A site built from helices offers an antibody a chemically mixed surface, with acids, bases and hydrophobic side chains only a turn apart. Covering one kind means dealing with its neighbours, and every polar group pulled out of water has a cost. That is the problem posed by our target, a bacterial four helix bundle protein.

The target sequence: MKENVIKGKSFEFAVRIINLYKYLNTNKKELILSKQILRSGTSIGANVEEAIAGQSKKDFVAKLSISLKEAKETHYWLRLLSRCEYIDEQMFNSIINDCDEIIVILTRILQTSRKNGN

The starting antibody Fv: VH: EVTLKESGPALVKPTQTLTLTCTFSGFSLPLSNVYVGWIRQPPGKALEWLANIYASDTKVYNPSLKNRLTISKDTSKNQVVLTMTNMDPVDTATYYCARRISRSFSVWGQGTMVTVSS VL: DIQMTQSPSSLSASVGDRVTITCLASEDDPFFEAWYQQKPGKAPKLLIYAISSLASGVPSRFSGSGSGTDYTLTISSLQPEDFATYYCQQYFGLSFTFGGGTKVEIK

Predicted structure:
Amino acid sequence: MKENVIKGKSFEFAVRIINLYKYLNTNKKELILSKQILRSGTSIGANVEEAIAGQSKKDFVAKLSISLKEAKETHYWLRLLSRCEYIDEQMFNSIINDCDEIIVILTRILQTSRKNGN
Amino acid sequence: EVTLKESGPALVKPTQTLTLTCTFSGFSLPLSNVYVGWIRQPPGKALEWLANIYASDTKVYNPSLKNRLTISKDTSKNQVVLTMTNMDPVDTATYYCARRISRSFSVWGQGTMVTVSS
Amino acid sequence: DIQMTQSPSSLSASVGDRVTITCLASEDDPFFEAWYQQKPGKAPKLLIYAISSLASGVPSRFSGSGSGTDYTLTISSLQPEDFATYYCQQYFGLSFTFGGGTKVEIK
């Protein structure tokens, strides 16, 4: 259940990040921070896919922990882009809320995985 | 622009279950962007966070109250519902719903006062 | 459990004064603190989010700063409409915690 939700949510988030990257390049001529957020934002889903494909609980936790770190990094880049006015408040609110939900989901899955490993 | 309004009983007896409804206007809640929390404030005291609900129906509760709280949404009615069981006079407060931006509460309802007494 | 210690609990100031309110968190979350203003009988209003970002429509005399566990809200020149109670808020471990509030009164 939670794994299916994070898989879908992280994929759609990556699509939004790619569109943000295109917007920053084309409309704002911002070429440096856009590459950073592209890498971190698309890595969330990539690490979720690797975690699900793994066969050990240890590997699953390790890969999801990386995904969570990438989500937190992406959250940082979004806040910077908003503060420096590369994205407006409406765009920021929409994307940051999705990012925050991904962080919550990943955190919950990791908390559950640690408890079940006891 | 989104506005929120709380509704529910003004008076509840001890041990009863409180049900509060947050009704949205401006944007439709069948949107994947439902990010709402509940906060309460006892008279003359500080704010206390109760629960959040996210777009994918992810729910987070204040750990000290989690066994008493249930949050849900009804997108067909543009509503978020909070249920709190086993009410006690110490639960007398103004109850607010608020829309989130990331980890802050950006748009608040006017609040509804709930008194718990015999 | 994260706890927020907000100080002072109340203060009196004159119009034009510089006012500083401090919030001390029990846990370090360097990216996530907010400030709210609440007038009597009204809902809170977001002033500052993400430590130092001004919410839409908030006057520039309000500013937020801080790092680690120490955070401040500053009102550079107090106005009559700024008499209110102010709350800090932190996010840690999926939980939201509010400070005890600071009541700002006219001298």
């Amino acid at each position: 259940m939670k794994e299916n939700v994070i898989k879908g949510k992280s994929f759609e988030f990556a699509v939004r990040i790619i569109n943000l990257y295109k917007y920053l390049n084309t409309n704002k001529k911002e070429l440096i921070l856009s590459k950073q957020i592209l890498r971190s934002g698309t890595s969330i889903g990539a690490n979720v896919e690797e975690a699900i494909a793994g066969q050990s609980k240890k590997d699953f936790v390790a890969k999801l922990s990386i995904s969570l770190k990438e989500a937190k990094e992406t959250h940082y880049w979004l806040r910077l882009l908003s503060r420096c006015e590369y994205i407006d408040e409406q765009m920021f609110n929409s994307i940051i809320n999705d990012c925050d939900e991904i962080i919550v989901i990943l955190t919950r899955i990791l908390q559950t995985s640690r408890k079940n490993g006891n | 622009e989104v506005t929120l309004k709380e509704s529910g009983p003004a008076l509840v007896k001890p041990t009863q279950t409180l049900t509060l409804t947050c009704t949205f206007s401006g944007f439709s809640l069948p949107l994947s962007n439902v990010y709402v929390g509940w906060i309460r404030q006892p008279p003359g005291k500080a704010l206390e966070w109760l629960a959040n609900i996210y777009a994918s129906d992810t729910k987070v509760y204040n750990p000290s109250l989690k066994n008493r709280l249930t949050i849900s949404k009804d997108t067909s009615k543009n509503q978020v519902v909070l249920t709190m069981t086993n009410m006690d006079p110490v639960d007398t407060a103004t109850y607010y719903c608020a829309r989130r931006i990331s980890r802050s509460f950006s748009v608040w309802g006017q609040g509804t006062m709930v008194t718990v007494s015999s | 459990d994260i706890q927020m210690t907000q100080s002072p609990s109340s203060l009196s100031a004159s119009v034009g004064d510089r006012v500083t309110i401090t919030c001390l968190a029990s846990e370090d979350d360097p990216f996530f603190e907010a400030w709210y203003q609440q007038k009597p009988g009204k809902a809170p209003k977001l002033l500052i989010y993400a430590i130092s970002s001004l919410a839409s429509g908030v006057p520039s005399r309000f500013s937020g700063s801080g790092s680690g566990t120490d955070y401040t809200l500053t009102i550079s020149s107090l106005q009559p409409e700024d008499f209110a109670t102010y709350y800090c808020q932190q996010y840690f471990g999926l939980s939201f915690t509010f400070g005890g509030g600071t009541k700002v009164e006219i001298k």

Residues are numbered sequentially along each chain, not by an antibody scheme. Each mutant is built on the current lead, the best design so far. All structures and binding effects here are computed, and would take experiments to confirm.

The mutant with heavy-chain L29E and A55G is predicted to associate about as readily as the starting design, which remains the lead. Position 29, in CDR-H1, has no lasting target contact as leucine or glutamate. In CDR-H2, Ala55 grazes target Lys9 and Glu101, while glycine makes a backbone hydrogen bond to Glu101, with no evident net benefit.

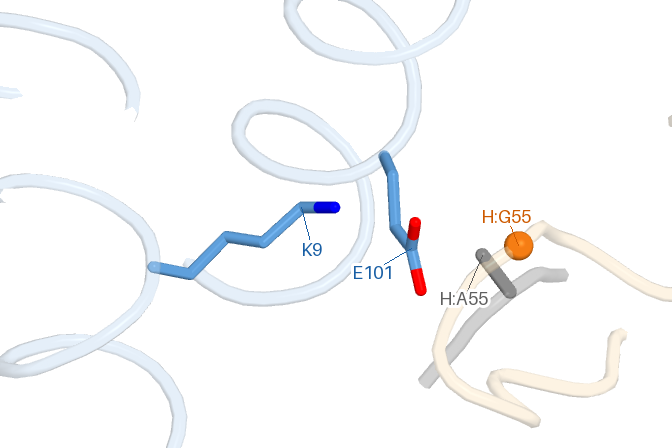
Heavy-chain A55G near target Lys9 and Glu101, with the old side chain gray, the new residue orange and target residues blue. Here and below, any dashes link polar atoms that lie close in one sampled model; a bond that most other predictions lack is treated as absent in the text.

With heavy-chain T58I and V60Y, predicted binding is greatly diminished. Thr58 had hydrogen-bonded to target Glu101, and Val60 had brushed target Val104 and Arg108. The mutant cannot be placed reliably on the target. Losing the hydroxyl or adding a bulky ring could each be responsible.

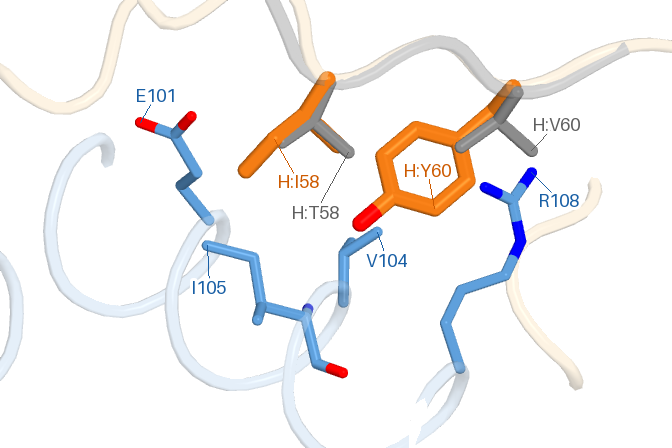
Heavy-chain T58I and V60Y, laid onto the earlier pose, with target Glu101, Val104, Ile105 and Arg108.

After heavy-chain Y35F and I101T, the antibody is expected to bind more loosely. Phe35 still rests on target Asn97 and reaches Glu101, but lacks the hydroxyl that bonded to Asp98. In CDR-H3, Thr101 keeps target Asn93 and gives up Phe92, while neighbouring heavy-chain Ser102 loses target His75 and Ile96. Either swap could carry the cost.

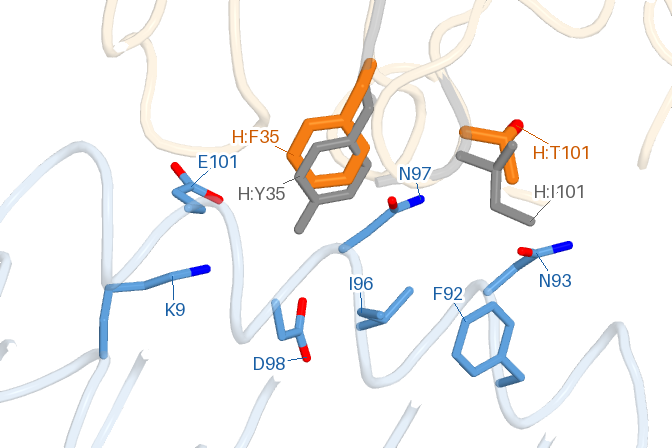
Heavy-chain Y35F and I101T, with target residues including Phe92, Asn93, Asn97 and Asp98.

Heavy-chain I101V performs on par with the current lead in the predictions, and is not kept. The shorter valine holds on to target Asn93 but no longer packs against Phe92, so that contact appears dispensable.

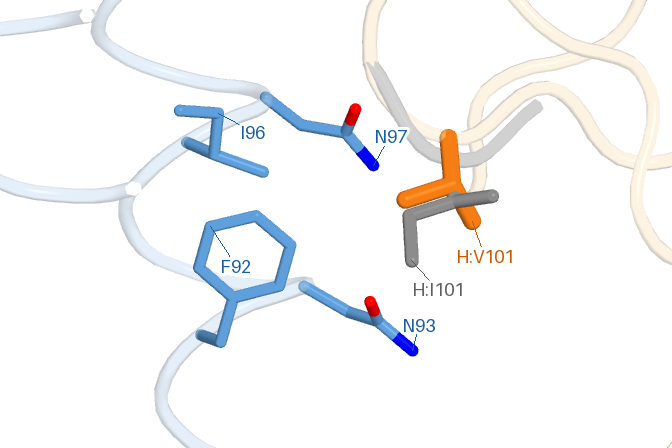
Heavy-chain I101V beside target Phe92, Asn93, Ile96 and Asn97.

The mutant pairing heavy-chain R100S with light-chain S52L is computed to perform far worse than the current lead. Arg100 had formed a salt bridge with target Asp100, and Ser52 a hydrogen bond with target Arg83. The swaps remove a charge and a hydroxyl together, and no dependable pose emerges to separate their effects.

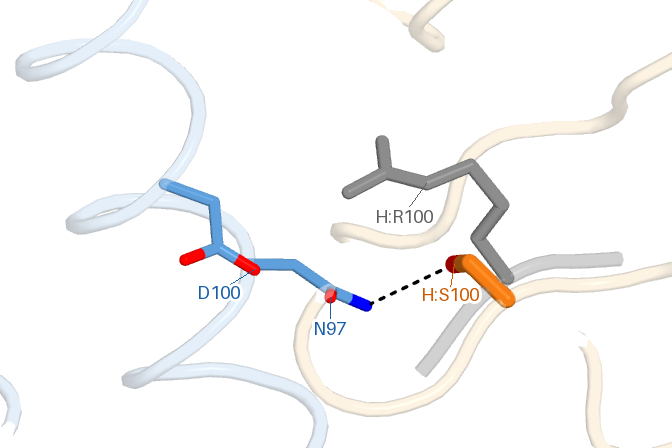
Heavy-chain R100S beside target Asn97 and Asp100.

With heavy-chain A55G and R103F, the antibody is predicted to associate more readily, and this becomes the current lead. Arg103, in CDR-H3, had been salt-bridged to target Asp100. Phenylalanine lies across that residue and extends to target Ile103 and Val104, a natural match for a nonpolar ring. Light-chain Phe31 also gains target Lys72 and Ile103, although heavy-chain Arg100 loses its salt bridge. Gly55 only skims target Glu101 and brought no gain in its earlier pairing, which points toward the ring without isolating it.

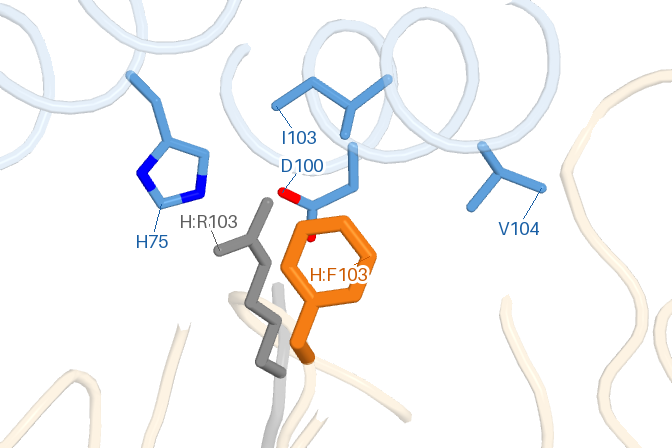
Heavy-chain R103F with target His75, Asp100, Ile103 and Val104.

Heavy-chain V34I leaves predicted binding essentially preserved, and the lead stands. Neither side chain at this CDR-H1 position steadily engages the target, so the extra carbon seems to have little to offer.

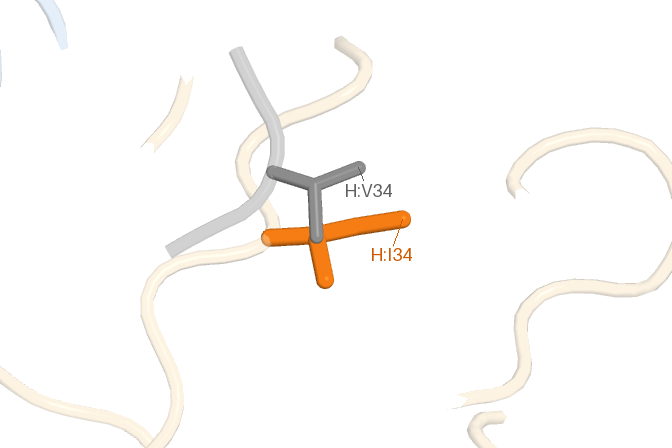
Heavy-chain V34I, with no target residue close enough to draw.

After light-chain Y49M, the antibody is expected to bind much as before, so the swap is set aside. This framework tyrosine just reaches target Phe92, and methionine makes no persistent contact. Other shifts may cancel out: heavy-chain Arg100 regains its bridge to target Asp100, while heavy-chain Ile101 slips off target Phe92.

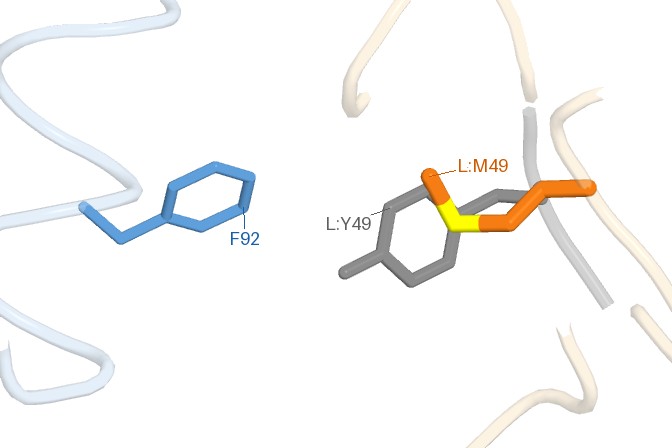
Light-chain Y49M near target Phe92.

Heavy-chain Y54R fares far worse than the current lead in the predictions. Tyr54, in CDR-H2, lies against target Glu101 and Val104, and with arginine there is no convincing bound arrangement. A positive charge looks attractive beside a glutamate, but apparently cannot replace the ring's broad packing surface.

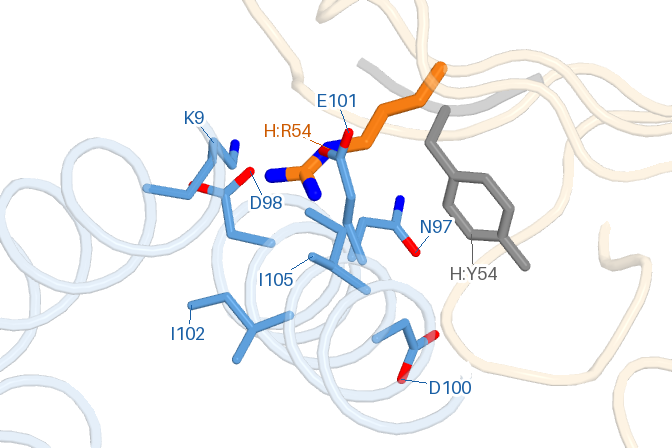
Heavy-chain Y54R, laid onto the earlier pose, near target residues including Asp98, Asp100 and Glu101.

Combining heavy-chain Y54R and I101N with light-chain F32W and S52Q is also computed to perform far worse. In the lead, Ile101 touches target Phe92, Phe32 meets target His75 and Arg79, and Ser52 no longer has a steady partner. The mutant's placement is uncertain. Since Y54R causes a large drop alone, we learn little about its companions.

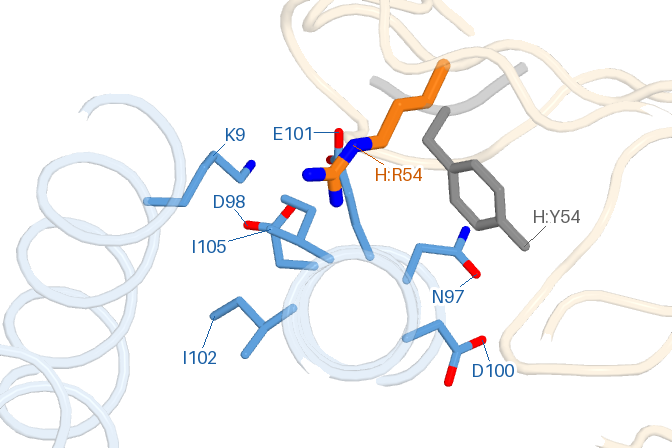
Heavy-chain Y54R from the combined mutant, laid onto the earlier pose, near target residues including Asn97, Asp100 and Glu101.

The mutant with heavy-chain Y35A, S102A and F103L plus light-chain F31M is predicted to associate far less readily. It strips out the rings that covered target Asn97, the patch from Asp100 to Val104, and Lys72. Ser102 had bonded to target Asp100 through its backbone, which alanine could still do. Lost aromatic packing is a plausible cause, but there is no trustworthy pose to check.

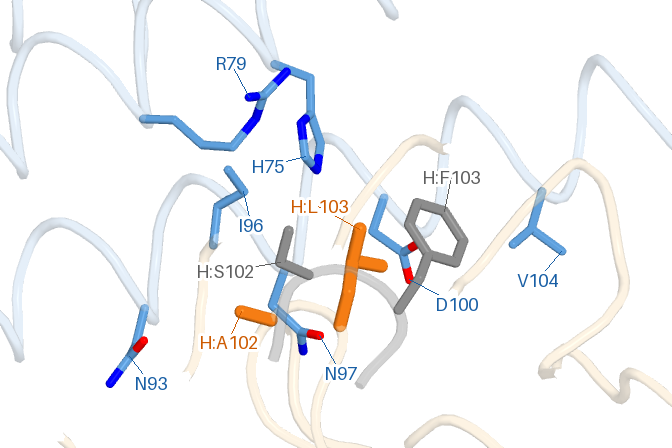
Heavy-chain F103L and S102A, with target residues including His75, Ile96, Asp100 and Val104.

With heavy-chain F27V, G55K and T58K plus light-chain F31H, computed binding is sharply diminished. Position 27 has no steady contact either way. Lys55 gains a salt bridge to target Asp98, and His31 hydrogen-bonds to target Lys72 but gives up Ile103. Lys58 loses threonine's bond to target Glu101 and sits against target Arg108, positive beside positive. That repulsion may help outweigh the new polar contacts.

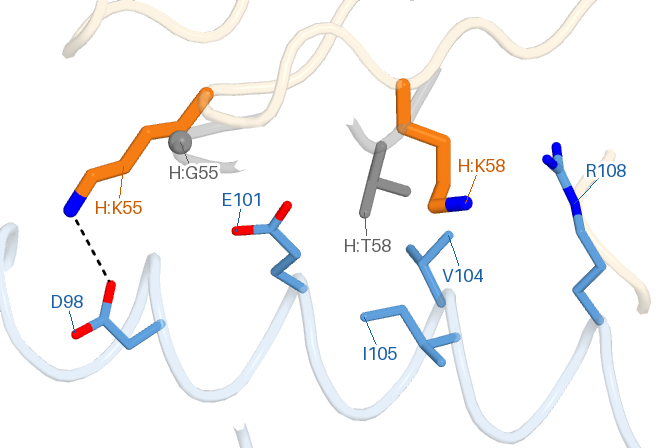
Heavy-chain T58K and G55K, with target Asp98, Glu101, Val104, Ile105 and Arg108.

After heavy-chain Y54F, the antibody is expected to bind tighter, and the swap joins the lead. The ring keeps target Glu101 and Val104 and adds Asp100. Heavy-chain Arg100 recovers its salt bridge to that aspartate, heavy-chain Ser102 gains a hydrogen bond to it, and heavy-chain Thr58 reaches target Val104. Removing the hydroxyl seems to let the ring settle better, even though heavy-chain Ser56 stops bonding to target Glu101.

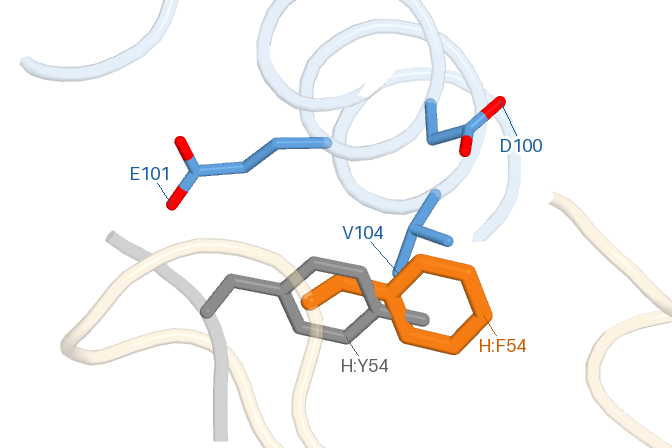
Heavy-chain Y54F with target Asp100, Glu101 and Val104.

Heavy-chain F103L is modelled as far worse than the current lead. Phenylalanine spans target Asp100, Ile103 and Val104, whereas leucine touches Ile96 and Asp100 and leaves the hydrophobic pair behind. Heavy-chain Ser102 also loses its bonds to target His75 and Asp100. Being nonpolar is evidently not enough here; the ring's reach and flat shape probably matter.

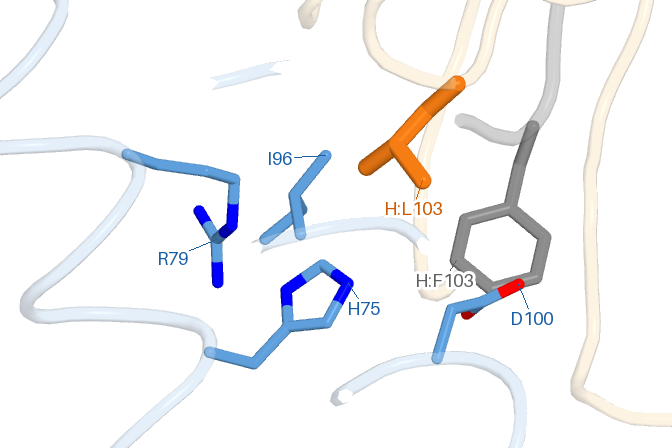
Heavy-chain F103L, with the old binder laid onto the new pose, beside target His75, Arg79, Ile96 and Asp100.

The mutant with heavy-chain I101V and S102A plus light-chain F32Y and Y91F is predicted to perform better, and all four swaps are carried forward. Val101 nestles against target Phe92 and Asn93, where isoleucine had only grazed Asn93. Ala102 trades serine's bonds to target His75 and Asp100 for packing on Ile96 and a backbone bond to Asp100, and heavy-chain Phe103 gains target His75. Light-chain position 32 still rests on target His75, and 91 still skims target Val104. A snugger CDR-H3 would explain the gain, but no single swap can claim it.

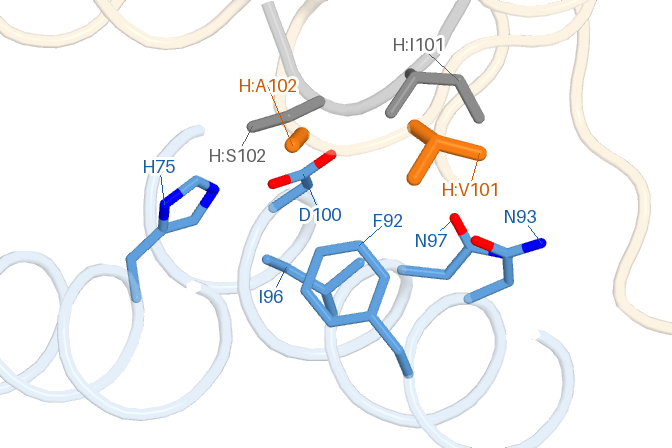
Heavy-chain S102A and I101V, with target residues including His75, Phe92, Asn93, Ile96 and Asp100.

With heavy-chain N33K and V60L, the antibody is computed to associate less readily than the current lead. Asn33 had made a backbone hydrogen bond to target Asn97. Lysine instead finds a salt bridge with target Asp98, but also approaches target Arg16, whose like charge may offset it. Leu60 presses on target Val104, which valine only brushed, while heavy-chain Thr58 loses that contact. Either swap may contribute.

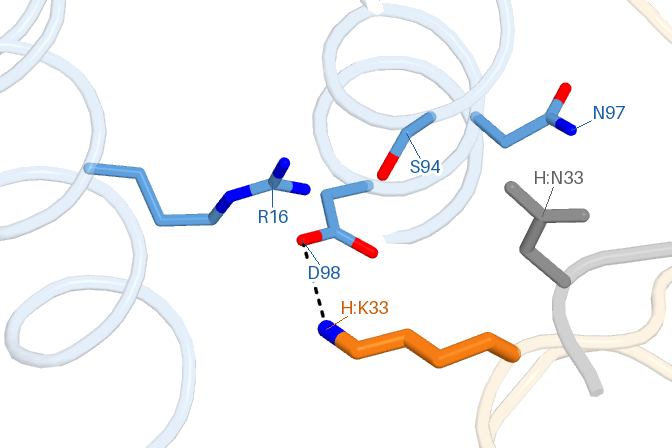
Heavy-chain N33K with target Arg16, Ser94, Asn97 and Asp98.

Heavy-chain R99I leaves predicted binding greatly diminished. Arg99 scarcely reaches target Asn93, and isoleucine has no steady contact, so the direct contacts do not explain the drop. The arginine may help shape CDR-H3 from its base.

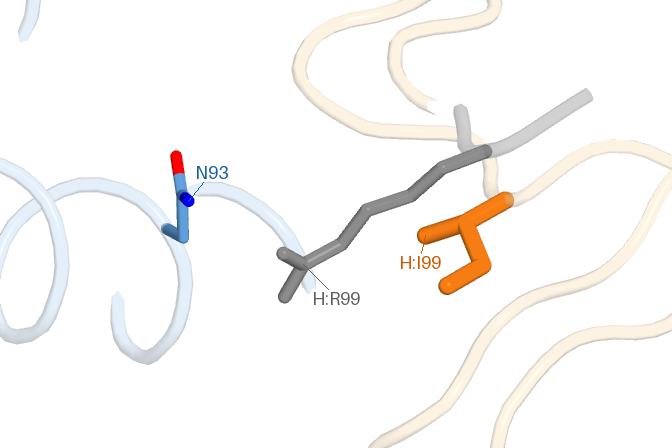
Heavy-chain R99I near target Asn93.

The best design overall carries heavy-chain Y54F, A55G, I101V, S102A and R103F with light-chain F32Y and Y91F. It is predicted to bind far better than the start, and its interface is modelled with confidence.

Its sequence: VH: EVTLKESGPALVKPTQTLTLTCTFSGFSLPLSNVYVGWIRQPPGKALEWLANIFGSDTKVYNPSLKNRLTISKDTSKNQVVLTMTNMDPVDTATYYCARRVAFSFSVWGQGTMVTVSS VL: DIQMTQSPSSLSASVGDRVTITCLASEDDPFYEAWYQQKPGKAPKLLIYAISSLASGVPSRFSGSGSGTDYTLTISSLQPEDFATYYCQQFFGLSFTFGGGTKVEIK

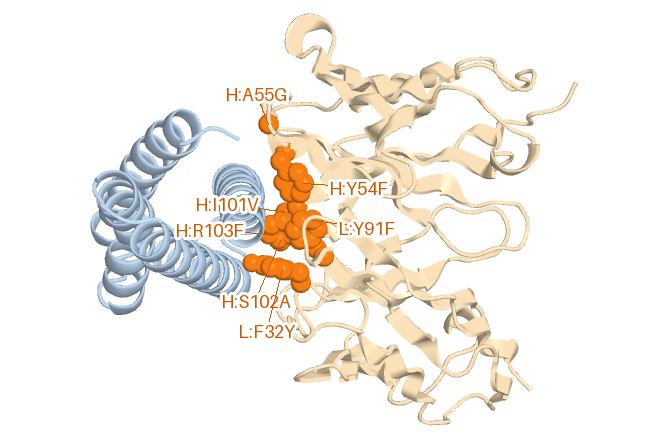
The whole final complex, with the target pale blue, the binder pale orange and side chains that differ from the start as orange spheres.

What does this target want? The predictions favor phenylalanine at heavy-chain 54 and 103, together covering target Asp100, Glu101, Ile103 and Val104. Around those rings, the best design keeps polar partners for the acids: heavy-chain Arg100 for target Asp100 and heavy-chain Thr58 for target Glu101. Small nonpolar residues at heavy-chain 101 and 102, favored as part of a group, face target Phe92, Asn93 and Ile96. The light chain supplies aromatics at 31 and 32 around target Lys72 and His75, and Leu94 along the helix from target Val104 to Gln111.

The predictions argue against arginine at heavy-chain 54, leucine at heavy-chain 103, and isoleucine in place of heavy-chain Arg99. More tentatively, because those swaps came in groups, they favor keeping heavy-chain Tyr35 and avoiding lysine at heavy-chain 33 or 58, where it lands beside a target arginine.